# Mutating a nanobody against head decoration protein

Target, head decoration protein: MTVTHMRARIGAHVAGELDHVSRDGIVVVGGPYVSGTVLGEKDDGSFTQLDIAVDAAEANAAAVVLYGHIDSSEPTPAVAHARVCALYDSKMTWPDGITTVQKEAAVTALAEKQIVLR

Starting nanobody, numbered sequentially along the chain: AVQLQASGGGFVQPGGSLRLSCAASGFTVSYTDVNWFRQAPGKEREFVSEIRVIGDPTYYADSVKGRFTISRDNSKNTVYLQMNSLRAEDTATYYCAKWKHISAGPGELYYWGQGTQVTVSS

Co-folded model of the target and the binder:
């Protein structure tokens, strides 16, 4: 039996933002991802889901939050929240297995860019 | 490691042209926003031009609009600044820079390349 989940609205995680300033264009790799996914920046300038592995070499600091759904694993142009916005904490998508300590570190890293989770 | 190497500067007469190159290593120029800045002696570094990721939109300082063109060659992993109709006030060290999404400190928004000198004089 297959369960089909309704996808959240593209902007359901957005509480507020500075219009025309808060978002950047990026390239995302390693999808699929849903809107509200917390991303880290790779050395090559692309973005992937935050890497929480203890020995992660890249993408290991929360940098931006994906706006919009990505349905491909190939490099895909996308939009992300990069600064000066408030997002609903309960609507974020975190890596499986993230610990409380790791999540707190990621929240702090996002807040340093003025991406505030509420 | 992220590195940017600006080159192509030199001496040119007013009205002349130069093409600057920004060769990148350690990142892919088509995945990120890349900027040109310039700094004349005794002045603050100022924005010249930007090329962004999505749709390749380009932006220019008012002082260079219509004279300078930023472009990107993905096969060479290089960004260019074509500078036409050069004027004495364009004399400066020109820098290319890659936008950062993770900043360790205030004002640290870019990885900076080494600069290349452009001198416009008769």
């Amino acid at each position: 039996m297959t369960v089909t989940h309704m996808r959240a609205r593209i902007g359901a995680h957005v509480a507020g933002e500075l219009d025309h300033v808060s978002r950047d264009g990026i390239v995302v790799v390693g999808g699929p991802y849903v809107s509200g996914t917390v991303l880290g920046e790779k050395d090559d300038g692309s973005f992937t889901q935050l890497d929480i592995a203890v020995d992660a070499a890249e993408a290991n600091a929360a940098a931006v939050v994906l706006y919009g759904h990505i349905d491909s694993s190939e490099p895909t142009p996308a939009v992300a929240h990069a600064r000066v916005c408030a997002l609903y904490d309960s609507k974020m998508t975190w890596p499986d297995g993230i610990t409380t300590v790791q999540k707190e570190a990621a929240v702090t890293a996002l807040a340093e860019k003025q991406i505030v989770l509420r | 490691a992220v590195q940017l190497q600006a080159s192509g500067g030199g001496f040119v007469q007013p009205g002349g042209s130069l093409r600057l190159s920004c060769a990148a290593s350690g990142f892919t120029v088509s995945y990120t926003d890349v900027n040109w800045f310039r700094q004349a002696p005794g002045k603050e570094r100022e924005f010249v031009s930007e090329i962004r990721v999505i749709g390749d939109p380009t932006y220019y300082a008012d002082s260079v609009k219509g004279r300078f063109t930023i472009s990107r060659d993905n096969s060479k992993n290089t960004v260019y600044l074509q500078m036409n109709s050069l004027r004495a006030e364009d004399t400066a060290t020109y820098y290319c820079a890659k936008w950062k999404h993770i900043s360790a400190g205030p004002g640290e928004l870019y990885y900076w390349g080494q600069g290349t000198q452009v001198t416009v004089s008769s």

Every structure and effect described here comes from computational prediction, with nothing measured in a laboratory.

## 1. W99->S

Problem: What does W99->S, in the binder's CDR3, do to the starting design?

Solution: The mutant is predicted to bind more weakly. W99 hydrogen-bonds to target D24, whereas the serine mutant cannot be placed reliably, perhaps because serine is too small for this site. The starting design remains the parent, the best design so far.

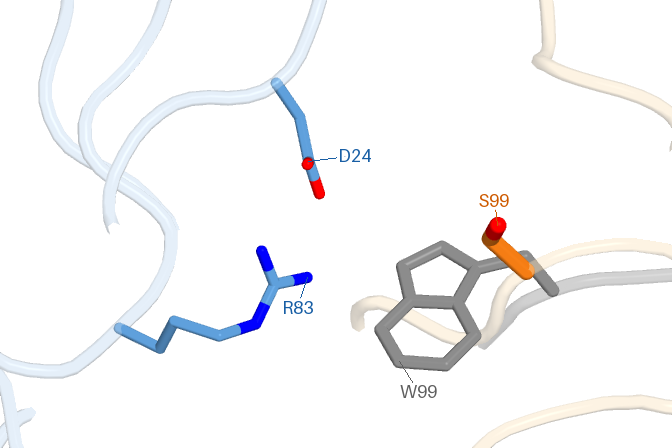
W99->S is shown with the old side chain gray, the new one orange, and target D24 and R83 blue. The close-ups each come from a single predicted structure, whose polar contacts are dashed; a bond that most other predictions lack is treated as absent in the text.

## 2. F27->Y

Problem: Does adding a hydroxyl through F27->Y in CDR1 matter?

Solution: Predicted binding is about the same. Both rings rest against target D44, and tyrosine also reaches target G45 without evident benefit. The parent keeps F27.

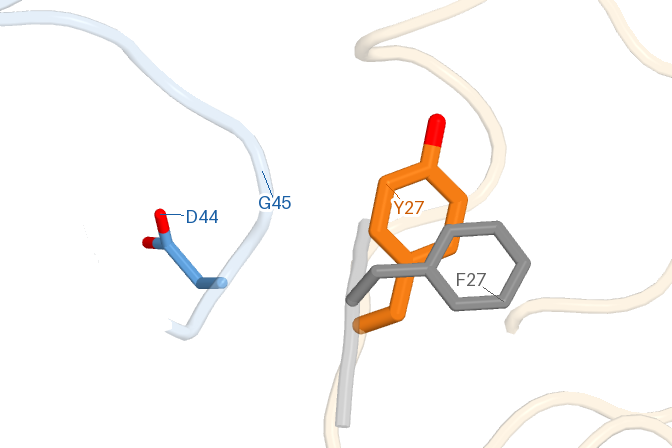
F27->Y appears beside target D44 and G45, with the old binder laid onto the new pose.

## 3. I54->T

Problem: How does I54->T in CDR2 fare?

Solution: It ranks lower and is dropped. I54 packs against target G25, P77 and A78, while the mutant's pose is uncertain. This largely nonpolar patch probably suits a hydrocarbon side chain better than a smaller, polar one.

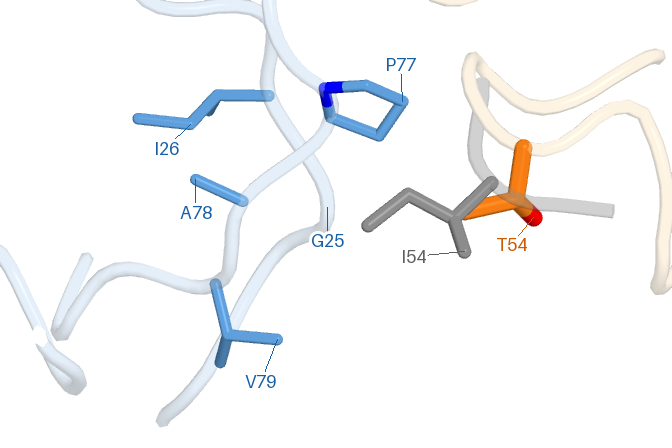
I54->T is shown with target G25, I26, P77, A78 and V79.

## 4. G26->W

Problem: What follows from G26->W in CDR1?

Solution: The mutation is expected to reduce affinity, so glycine stays. G26 only grazes target D43 and D44, and no dependable pose emerges with tryptophan. The bulky ring may be hard for the loop to accommodate.

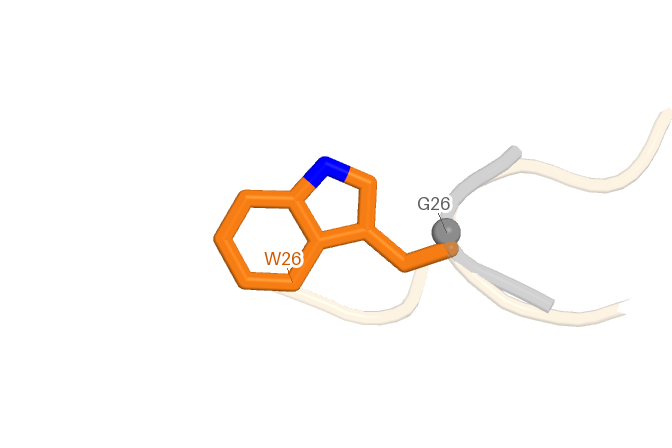
G26->W is shown with the mutant laid onto the parent's pose.

## 5. W99->Y

Problem: What happens with a different aromatic ring in CDR3, W99->Y?

Solution: Predicted binding is far stronger, and this mutant becomes the parent. Tryptophan's hydrogen bond to target D24 gives way to one from tyrosine to target R83. A slimmer ring tipped with a hydroxyl plausibly fits this polar site better, while offering reach that serine lacks.

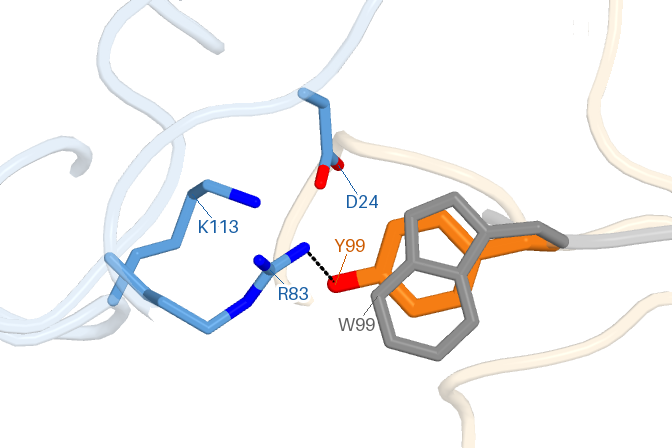
W99->Y is shown among target D24, R83 and K113.

## 6. T28->E, S30->T and V53->I

Problem: How do T28->E and S30->T in CDR1 combine with V53->I in CDR2?

Solution: They are predicted to destabilize the complex greatly, and none is kept. In the parent, T28 shares a backbone hydrogen bond with target D44, S30 brushes target V27, and V53 lies against target G25 and I26. The mutant lacks a trustworthy pose, and no single mutation can be blamed.

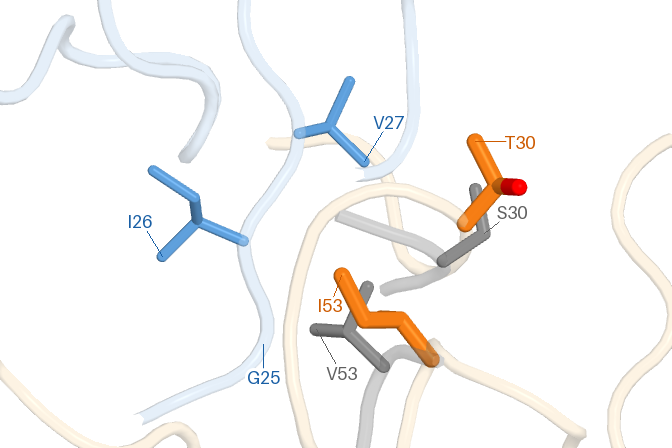
V53->I and S30->T are shown with target G25, I26 and V27.

## 7. F27->D

Problem: What is the effect of a negative charge in CDR1, through F27->D?

Solution: The mutant is predicted to bind far more weakly and is discarded. Its placement is uncertain, but the mutation removes a ring that rests on target D44. Since tyrosine is tolerated here, lost packing or repulsion from target D44 could explain the drop.

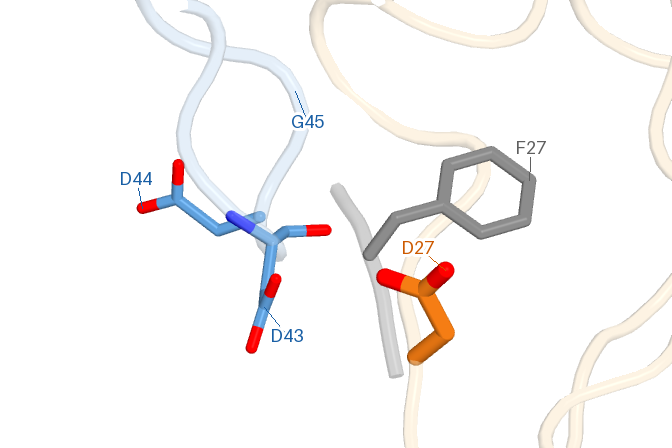
F27->D is laid onto the parent's pose near target D43, D44 and G45.

## 8. G26->Q

Problem: How does G26->Q in CDR1 compare with the parent?

Solution: It ranks about level, and G26 is retained. Like glycine, glutamine only skims target D43 and D44. Elsewhere, binder I102 gains a backbone hydrogen bond to target E41. Position 26 evidently accepts some side chains, though not tryptophan.

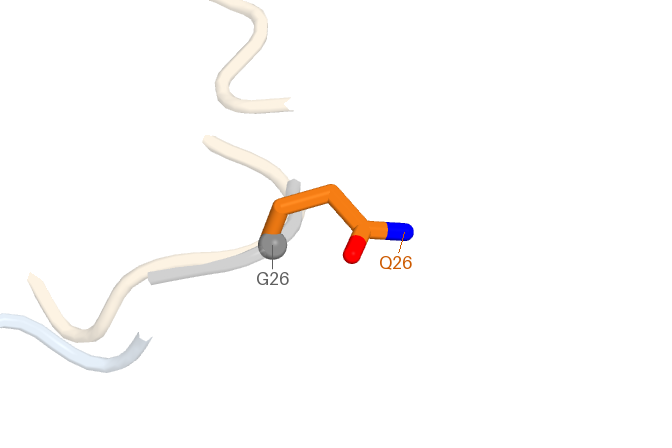
The binder's G26->Q mutation is shown close up.

## 9. Y31->W

Problem: Does enlarging a CDR1 ring with Y31->W make a difference?

Solution: Expected affinity hardly changes, so Y31 stays. Both rings contact target V27, D44 and S46, with tryptophan trading target G45 for P75. Binder I102 again gains a backbone hydrogen bond to target E41. Either aromatic seems able to cover this surface.

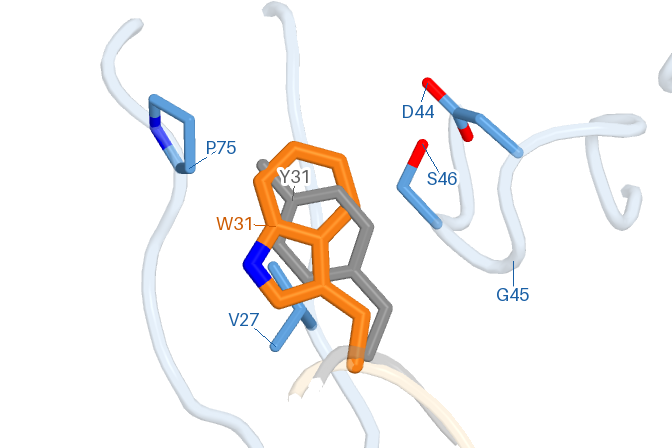
Y31->W is shown with target V27, D44, G45, S46 and P75.

## 10. Y31->T, I54->W and K100->Y

Problem: What results from mutating all three CDRs with Y31->T, I54->W and K100->Y?

Solution: Predicted binding is much weaker, and the parent stands. Its Y31 covers target V27 and D44 to S46, I54 meets target G25 and P77, and K100 scarcely reaches target E41. The mutant has no convincing pose. Losing the ring at 31 or crowding at 54 could contribute, but the effects cannot be separated.

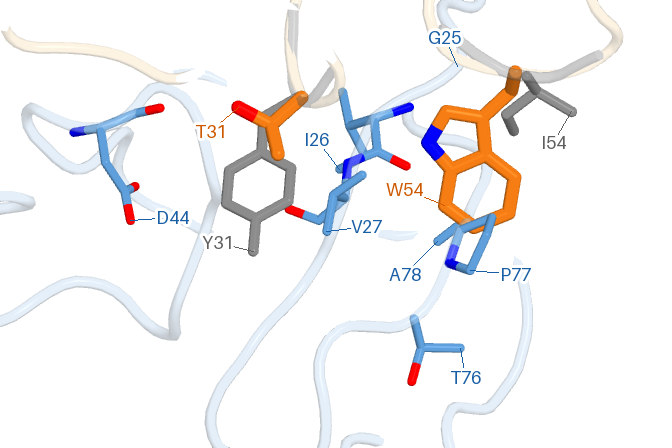
I54->W and Y31->T are laid onto the parent's pose near target residues including G25, V27, D44 and P77.

## 11. V34->M and H101->Y

Problem: What do V34->M in CDR1 and H101->Y in CDR3 do together?

Solution: The mutant is predicted to bind more tightly and becomes the parent. Neither residue at 34 contacts the target steadily. Y101 preserves histidine's hydrogen bond to target D24, backbone hydrogen bond to target K113 and packing against target F47 and V64. It also packs against target D24 and E41, although the backbone bond to E41 disappears, as does binder I102's packing on that residue. The larger ring may fill this partly nonpolar site better, but an indirect contribution from M34 is possible.

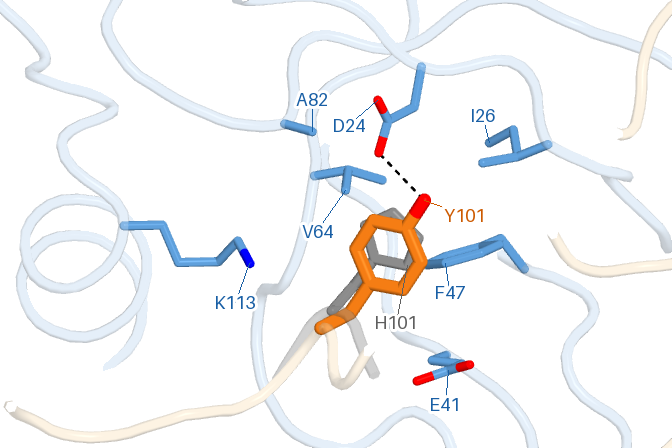
H101->Y is shown among target residues including D24, E41, F47, V64 and K113.

## 12. I54->L

Problem: Does shifting the side-chain branch with I54->L in CDR2 matter?

Solution: Predicted binding is essentially unchanged, and I54 stays. Leucine keeps the contacts with target G25, P77 and A78 and adds V79. Taken with the threonine result, this suggests that size and nonpolar character matter more than branching.

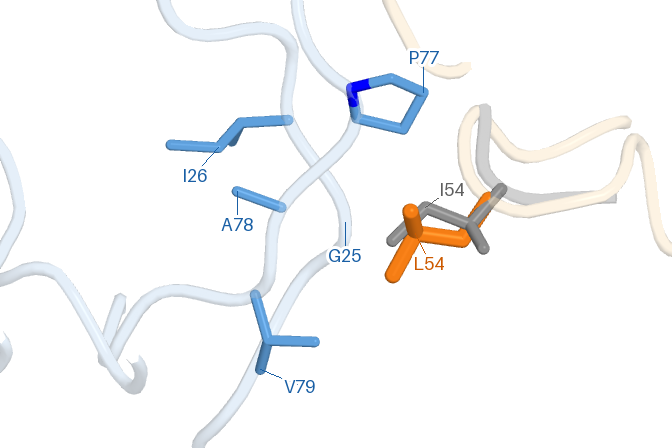
I54->L is shown with target G25, I26, P77, A78 and V79.

## 13. Y31->L, Y101->H and A104->K

Problem: How does Y31->L in CDR1 fare alongside Y101->H and A104->K in CDR3?

Solution: The combination ranks far lower and is dropped. It replaces the parent's tyrosines against target V27 and D44 (position 31) and target D24, F47 and V64 (position 101), while A104 only brushes target E112. The mutant cannot be positioned with confidence. Earlier parents carry H101, so that reversal alone seems unlikely to explain so large a loss.

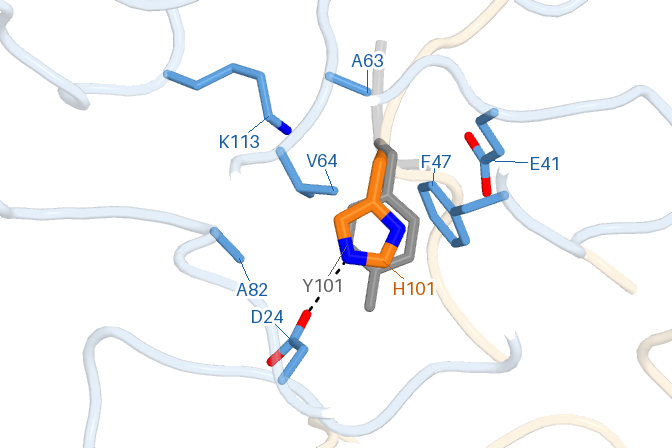
Y101->H is shown with target residues including D24, E41, F47, V64 and K113.

## 14. T32->V, K100->R and G105->S

Problem: What comes of T32->V in CDR1 with K100->R and G105->S in CDR3?

Solution: The set is expected to enhance affinity, and all three mutations enter the parent. V32 sits against target G45, as threonine does. R100 lightly touches target K113, whereas K100 has no steady contact, and position 105 has none before or after. These small contact changes do not explain the gain.

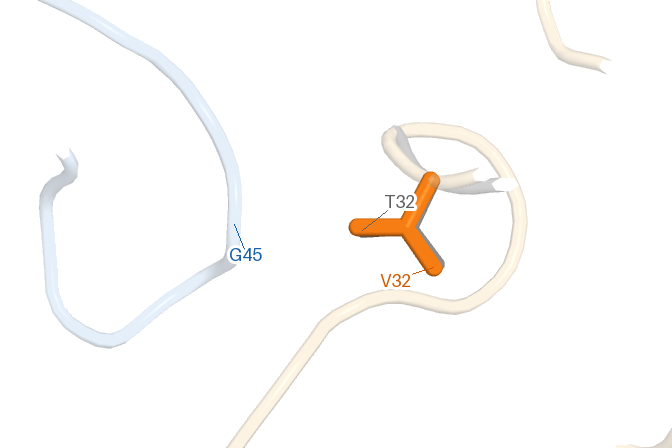
T32->V is shown beside target G45.

## 15. S30->Y and I102->M

Problem: What is the effect of S30->Y in CDR1 plus I102->M in CDR3?

Solution: The pair is predicted to destabilize the complex and is not kept. Position 30 loses its faint contact with target V27. I102 nestles against target A61 and A63, whereas methionine merely grazes target E41 and K113. Lost nonpolar packing is a plausible cause, though Y30 may share responsibility.

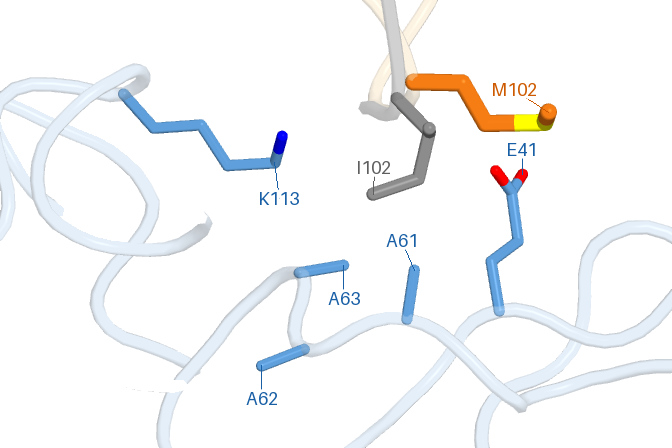
I102->M is shown with target E41, A61, A62, A63 and K113.

## 16. I54->W and Y101->W

Problem: How do two tryptophans, I54->W in CDR2 and Y101->W in CDR3, compare with the parent?

Solution: Predicted binding is far weaker, so the parent stays. W54 keeps isoleucine's contacts and adds target V79. W101 adds packing against target I26, E41 and A82 but loses the hydrogen bond to target D24. That loss, or strain from either bulky ring, may outweigh the extra contacts.

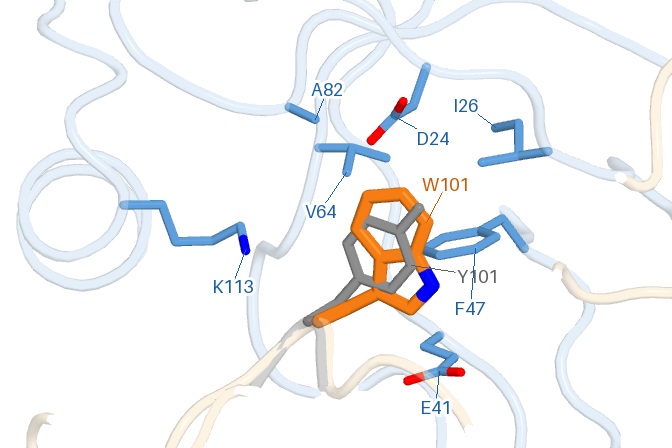
Y101->W is shown among target D24, I26, E41, F47, V64, A82 and K113.

## The final design

The best design is mutant 14, which carries T32->V, V34->M, W99->Y, K100->R, H101->Y and G105->S. It ranks far higher than the start, and its interface is predicted with moderate confidence.

Final sequence: AVQLQASGGGFVQPGGSLRLSCAASGFTVSYVDMNWFRQAPGKEREFVSEIRVIGDPTYYADSVKGRFTISRDNSKNTVYLQMNSLRAEDTATYYCAKYRYISASPGELYYWGQGTQVTVSS

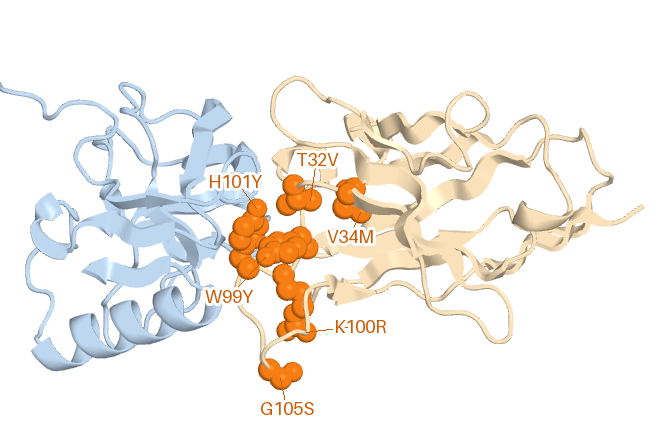
The final complex is shown with the target pale blue, the binder pale orange and the mutated side chains as orange spheres.

## What this target wants from a binder

In CDR3, the predictions favor tyrosine at 99, hydrogen-bonded to target R83, which is the only gain traced to a single mutation. They also favor tyrosine at 101, bonded to target D24 and packed against target F47 and V64, although its gain comes together with M34. Nearby, binder K98 forms a salt bridge with target E41 and is never varied, while binder I102 covers target A61 and A63.

In CDR1, the predictions favor aromatic rings at 27 and 31 around target D44, whose backbone bonds to that of binder T28. In CDR2, they favor isoleucine or leucine at 54 against target G25, P77 and A78. Binder V32, R100 and S105 are supported only as a group. Binder D33 lies close to the like-charged target D24, a possible liability that remains untested.

The predictions argue against serine at 99, aspartate at 27, threonine at 54 and tryptophan at 26. Combined mutants suggest, less certainly, avoiding nonaromatic residues at 31, tryptophan at 54 or 101, and methionine at 102.